Side-chain swaps in a nanobody against TusD

The target is the sulfurtransferase TusD.

Target sequence: MSALKYCLLVTGPAYGTQQASSAYQFAQAVVGAGHHLVSIFFYREGVLNANQLTAPASDEFDLVRAWQQLAAEQAVTLNVCVAAALRRGITDQHEAEQLNLAAANLQPGFTLSGLGALAEATLTCDRMVQF

Starting nanobody, numbered sequentially along the chain: QVQLVESGGGLVQAGGSLRLSCAASGFISNDSIMHWYRQAPGKEREWVAAIDGLEEDKHYADSVKGRFTISRDNAKNTVYLQMNSLKPEDTAVYYCNVLALEGGSETEQYWGQGTQVTVSS

Here is the predicted structure of the unmutated complex.
Amino acid sequence: MSALKYCLLVTGPAYGTQQASSAYQFAQAVVGAGHHLVSIFFYREGVLNANQLTAPASDEFDLVRAWQQLAAEQAVTLNVCVAAALRRGITDQHEAEQLNLAAANLQPGFTLSGLGALAEATLTCDRMVQF
Amino acid sequence: QVQLVESGGGLVQAGGSLRLSCAASGFISNDSIMHWYRQAPGKEREWVAAIDGLEEDKHYADSVKGRFTISRDNAKNTVYLQMNSLKPEDTAVYYCNVLALEGGSETEQYWGQGTQVTVSS
């Protein structure tokens, strides 16, 4: 079986639904099957997966840091839509300074980007799966 | 099934303007992202602009910011690209794309056949 290039589109938040946890499990399965997980694009409510200020209970799975670890271990690009993020209170230092916001809270390992990154994934990946 | 038809292309002098339309024949949910791409002769297709129906966000490639404006009319199932201050490097076939975000595990997308824009110096 030939290796395929996957991109995931995550539209659900880190907690409160099963969308993001299902995406994480799928990401691990893709890698485990020998496919290439190229990138994950976090959009709409999915940008909340990149909120550094997310503090789950000690007996809960820490999905935000799990994404960071996946990116580091598998070289997966974690793209967060900048417009969707800013509308929902997620920002990096650069955007926070440009907009005179009080602080930055983007989790390390994530990158703010635009819908252009999703559009490029559409042209380059073999499979795009949404959650 | 969705079919996309682009129109509004043509020949224009540098510095001029054109307005492209992309009309959909079929159901397109507001839960979709509509894009414009372009492909110049001998080059790879590149992204130009995007608009999200639910968020109503507009996004542009750096090469067109400030000159191009994307908009949509959900009642008419149509997306527009207003192109101002056109340059010869904007010469390309312009394609409409819809990325459907509704249902299913695999994302559905639809492409139009393209409309030619030629900008003469």

All structures and outcomes here are computed rather than measured, each effect coming from a comparison of modelled interfaces.

The first variant, Ser105Val in the nanobody's CDR3, is predicted to be tolerated, and the start remains the working design. Serine makes a main-chain hydrogen bond with target Gln130, whereas valine only grazes that strand. Binder Leu101 meanwhile gains contact with target Leu9, which may offset the lost bond.

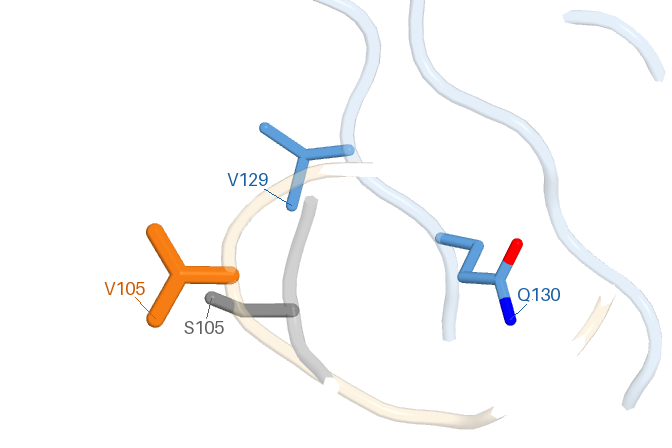
Ser105Val beside target Val129 and Gln130, with the old side chain gray, the new one orange and target residues blue. Here and below, any dashes link polar atoms that lie close in one sampled model; the description keeps to bonds found in a majority of the models.

Leu54Glu, in CDR2, leaves predicted binding about the same and is not kept. Leucine's packing against target Arg44 gives way to a salt bridge, and the backbone of binder Leu101 loses its hydrogen bond to target Gln130. Arginine has a hydrocarbon stem and a charged tip, so it plausibly accepts either partner.

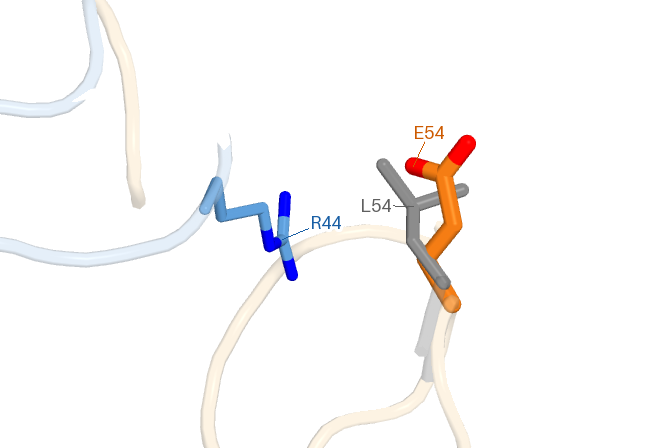
Leu54Glu beside target Arg44.

Asp52Lys/Leu99Thr, spanning CDR2 and CDR3, is predicted to be severely damaging. Binder Asp52 hydrogen-bonds to target Tyr43 and pairs with Arg44, while binder Leu99 rests against target Leu118 and Met128. The variant cannot be placed reliably on the target, so its contacts are unknown. Repulsion between lysine and arginine could contribute, as could the smaller nonpolar surface of threonine.

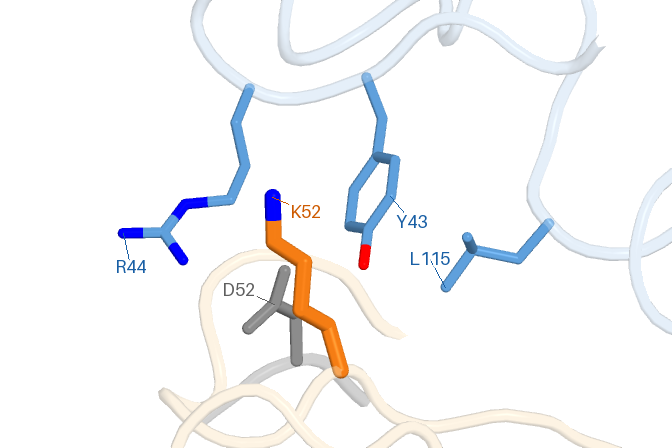
Asp52Lys with target Tyr43, Arg44 and Leu115.

With Thr107Val in CDR3, the nanobody is predicted to bind more tightly, and this variant becomes the working design. The main-chain hydrogen bond and packing with target Met128 persist, while a hydrogen bond to target Gln130 is replaced by packing. Valine has threonine's shape with a methyl in place of the hydroxyl, suggesting that this site prefers a compact nonpolar group. Binder Glu55 and Leu101 also gain contact with target Tyr43 and Leu9, respectively.

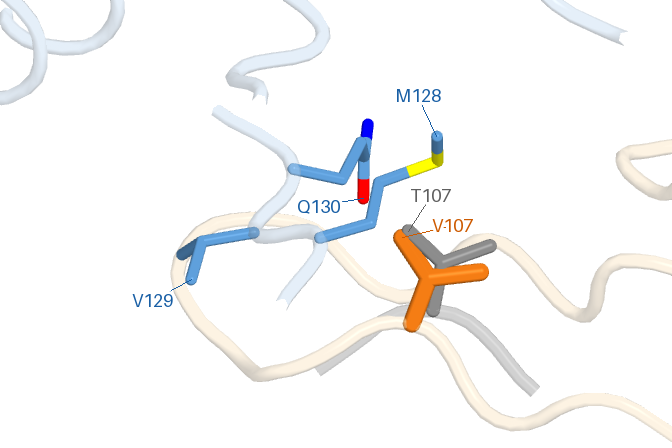
Thr107Val with target Met128, Val129 and Gln130.

His59Tyr/Leu101Tyr brings a predicted loss. In CDR2, Tyr59 keeps histidine's contact with target Leu115 and also reaches Cys81 and Ala83. In CDR3, Tyr101 stays against target Gln130 but gives up Leu9. Binder Glu55 and Asp57 both lose contacts with target Tyr43, so the larger rings may unsettle their neighbours, although neither swap can be blamed alone.

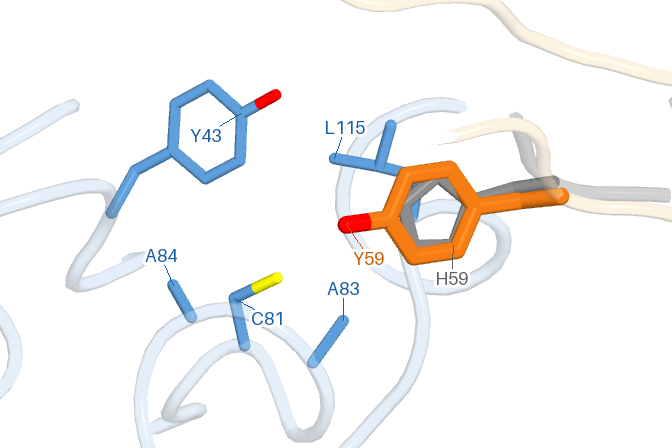
His59Tyr with target Tyr43, Cys81, Ala83, Ala84 and Leu115.

Leu54Glu/Gly103Pro is predicted to be harmless but offers no advantage, so the working design stands. Glu54 retains packing against target Arg44 and adds a salt bridge. In CDR3, glycine's backbone hydrogen bond to target Gln130 is exchanged for contact through proline, which has no amide hydrogen to donate. These changes may be individually small, or they may cancel.

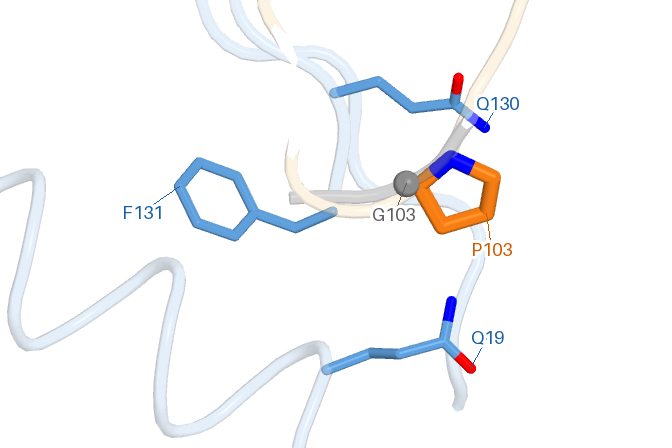
Gly103Pro with target Gln19, Gln130 and Phe131.

The Glu55Leu/Val107Gln variant is predicted to bind far more weakly. Glu55, in CDR2, forms salt bridges with target Arg87 and Arg88 and lies against Tyr43 and Arg44, whereas leucine merely brushes Arg87. Binder Gln107 preserves valine's contacts with target Met128 and Gln130. Lost charge pairing is therefore the likelier cause, though a cost from the longer, polar glutamine cannot be excluded.

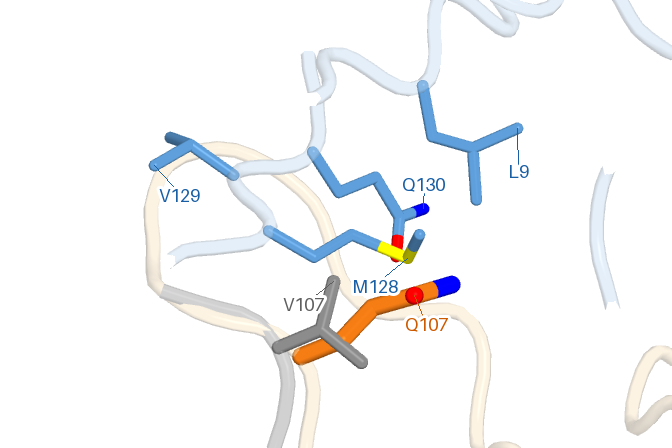
Val107Gln with target Leu9, Met128, Val129 and Gln130.

Ser105Gly/Gln109Asn, both in CDR3, is predicted to be neutral and is not carried forward. Glycine keeps the main-chain hydrogen bond to target Gln130, which needs no side chain. Asparagine, like the glutamine before it, hardly reaches target Thr122. Neither original side chain appears to contribute much here.

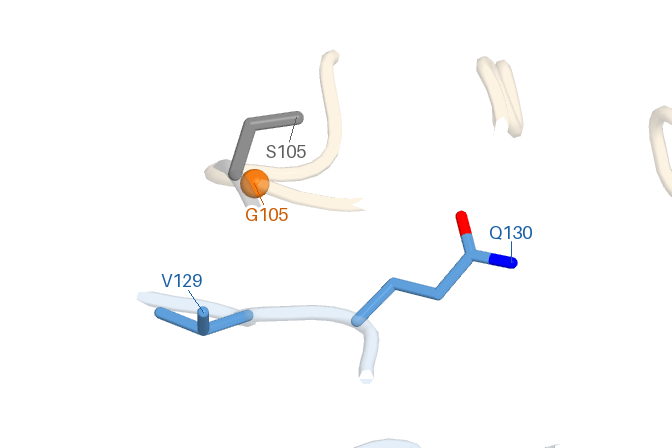
Ser105Gly with target Val129 and Gln130.

Ala100Pro/Gly103Pro is predicted to be advantageous, and both CDR3 swaps join Val107 in the working design. Alanine has no lasting target contact, but the backbone of Pro100 hydrogen-bonds to target Gln130. Pro103 trades glycine's bond to Gln130 for packing against target Phe131, and binder Leu101 shifts from target Leu9 to Tyr43. Prolines restrict the backbone and may hold this loop in a suitable shape. Gly103Pro brings no gain in its earlier pairing, so the benefit could come from Pro100 or from the two together.

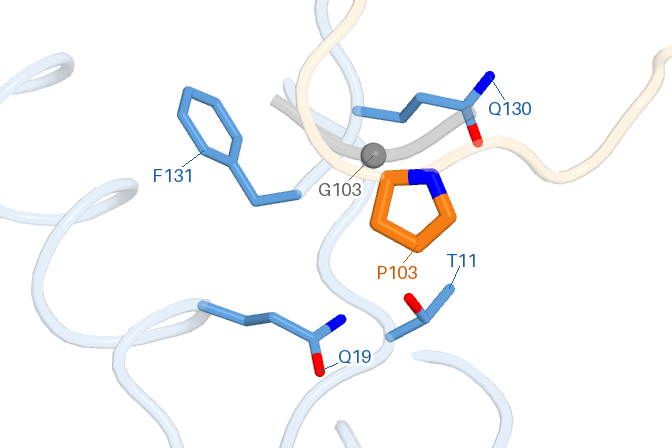
Gly103Pro with target Thr11, Gln19, Gln130 and Phe131.

Asp52Thr/Asp57Ser, in CDR2, gives a large predicted loss. Thr52 still touches target Tyr43 but lacks the hydrogen bond to it and the salt bridge with Arg44. Ser57 offers target Arg87 a hydrogen bond in place of a salt bridge. Binder Leu54 and Glu55 also stop packing against Arg44. Neutral hydroxyls seem poor substitutes for carboxylates on this basic surface.

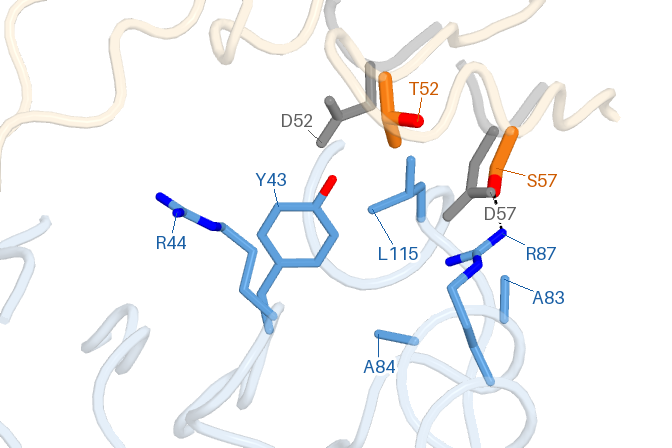
Asp52Thr/Asp57Ser with target Tyr43, Arg44, Ala83, Ala84, Arg87 and Leu115.

Leu101Thr/Ser105Pro is predicted to be very harmful. Leucine's contact with target Tyr43 disappears, and the shorter threonine only skims Gln130. The backbone at binder position 105 now bonds to target Tyr6 instead of Gln130. In CDR1, Asp31 loses its salt bridge with target Arg44, and Ile33 leaves target Leu115. Such scattered changes suggest a shift of the whole nanobody, which either swap might cause.

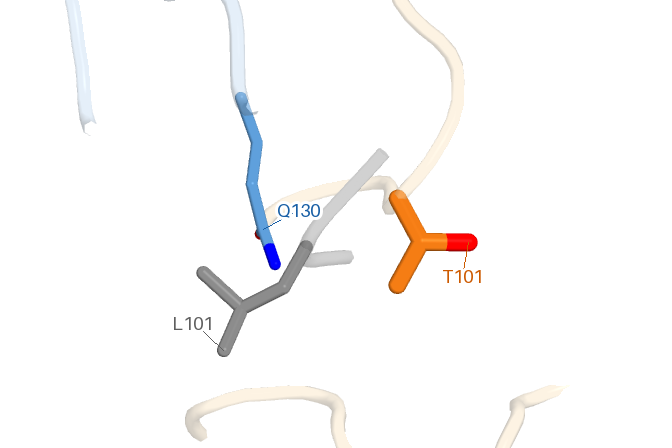
Leu101Thr near target Gln130, with the previous binder superimposed on the new pose.

With Asp52Val alone, the nanobody is predicted to bind more weakly. Valine stays against target Tyr43, but its side chain can neither hydrogen-bond to it nor pair with Arg44. Binder Glu55 picks up a hydrogen bond to Tyr43, apparently without making up the deficit. This single swap is the most direct evidence that the carboxylate at position 52 matters.

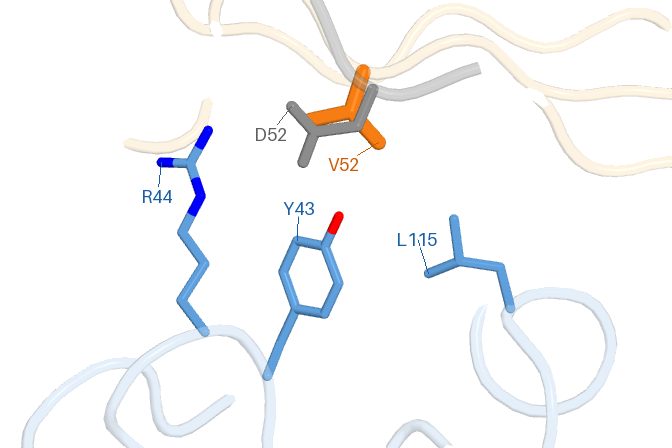
Asp52Val with target Tyr43, Arg44 and Leu115.

For Asp52Thr/Gly104Ser, the predicted loss is large. Ser104, in CDR3, retains glycine's main-chain bond with target Gln130. Thr52 lies against target Tyr43 and Leu115 but again lacks aspartate's polar contacts, and binder Leu54 and Glu55 lose their packing with target Arg44. The pattern points toward position 52, although the serine may add to the cost.

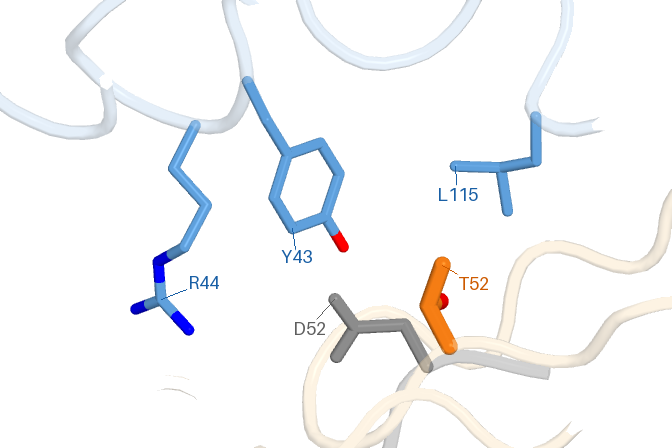
Asp52Thr with target Tyr43, Arg44 and Leu115.

Leu99Val, in CDR3, is predicted to be tolerated, leaving the working design unchanged. In this background leucine makes only glancing contact with target Leu9, Leu118 and Thr122, and valine makes none that persists. There is probably little to lose by shortening it.

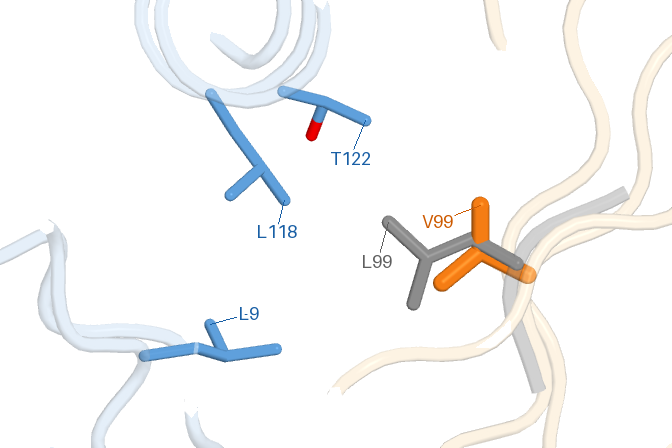
Leu99Val with target Leu9, Leu118 and Thr122.

Asp31Asn/Glu56Gly yields a predicted gain and enters the working design. In CDR1, Asn31 replaces the salt bridge to target Arg44 with a hydrogen bond. Position 56, in CDR2, has no stable contact as either residue. The contacts do not explain the gain, and neither swap is tested alone.

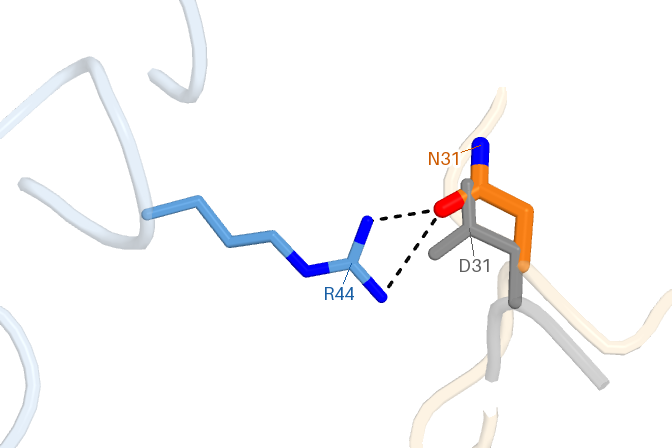
Asp31Asn beside target Arg44.

The best design of the series carries Asp31Asn/Glu56Gly/Ala100Pro/Gly103Pro/Thr107Val. Its interface is modelled with confidence, and it is predicted to bind far more tightly than the start.

Final sequence: QVQLVESGGGLVQAGGSLRLSCAASGFISNNSIMHWYRQAPGKEREWVAAIDGLEGDKHYADSVKGRFTISRDNAKNTVYLQMNSLKPEDTAVYYCNVLPLEPGSEVEQYWGQGTQVTVSS

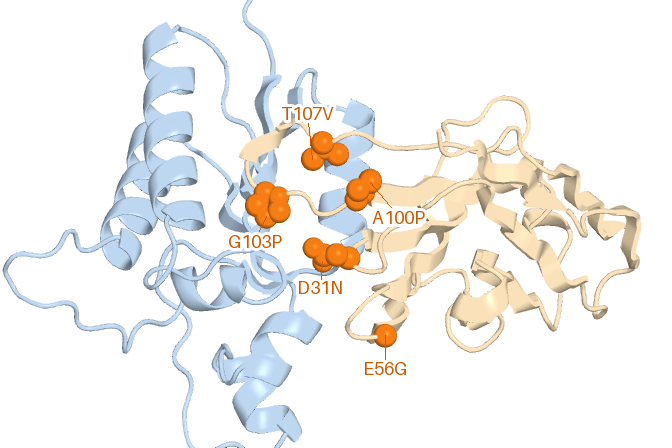
The final complex, with the target pale blue, the binder pale orange and side chains that differ from the start as orange spheres.

Against TusD, the predictions favor an acidic CDR2: Asp52 facing target Tyr43 and Arg44, Glu55 facing target Arg87 and Arg88, and Asp57 facing target Arg87. The evidence is firmest for Asp52, since the other two change only in pairs. Charge is not needed everywhere, as binder position 54 accepts leucine or glutamate, and neutral Asn31 does well alongside Gly56.

In CDR3, they favor main-chain hydrogen bonds to the target strand bearing Met128 and Gln130, a compact nonpolar valine at 107, and prolines together at 100 and 103. Binder positions 99, 105 and 109 tolerate modest swaps. Binder Ile33, Tyr37, Trp47 and Trp111 cover the target helix from Leu115 to Leu123 with hydrophobic and aromatic side chains, though no variant tests them.

The predictions argue against lysine or the neutral residues tried at 52, and against removing the charge at 55 or 57. They also disfavor tyrosines together at 59 and 101, and threonine at 101 combined with proline at 105.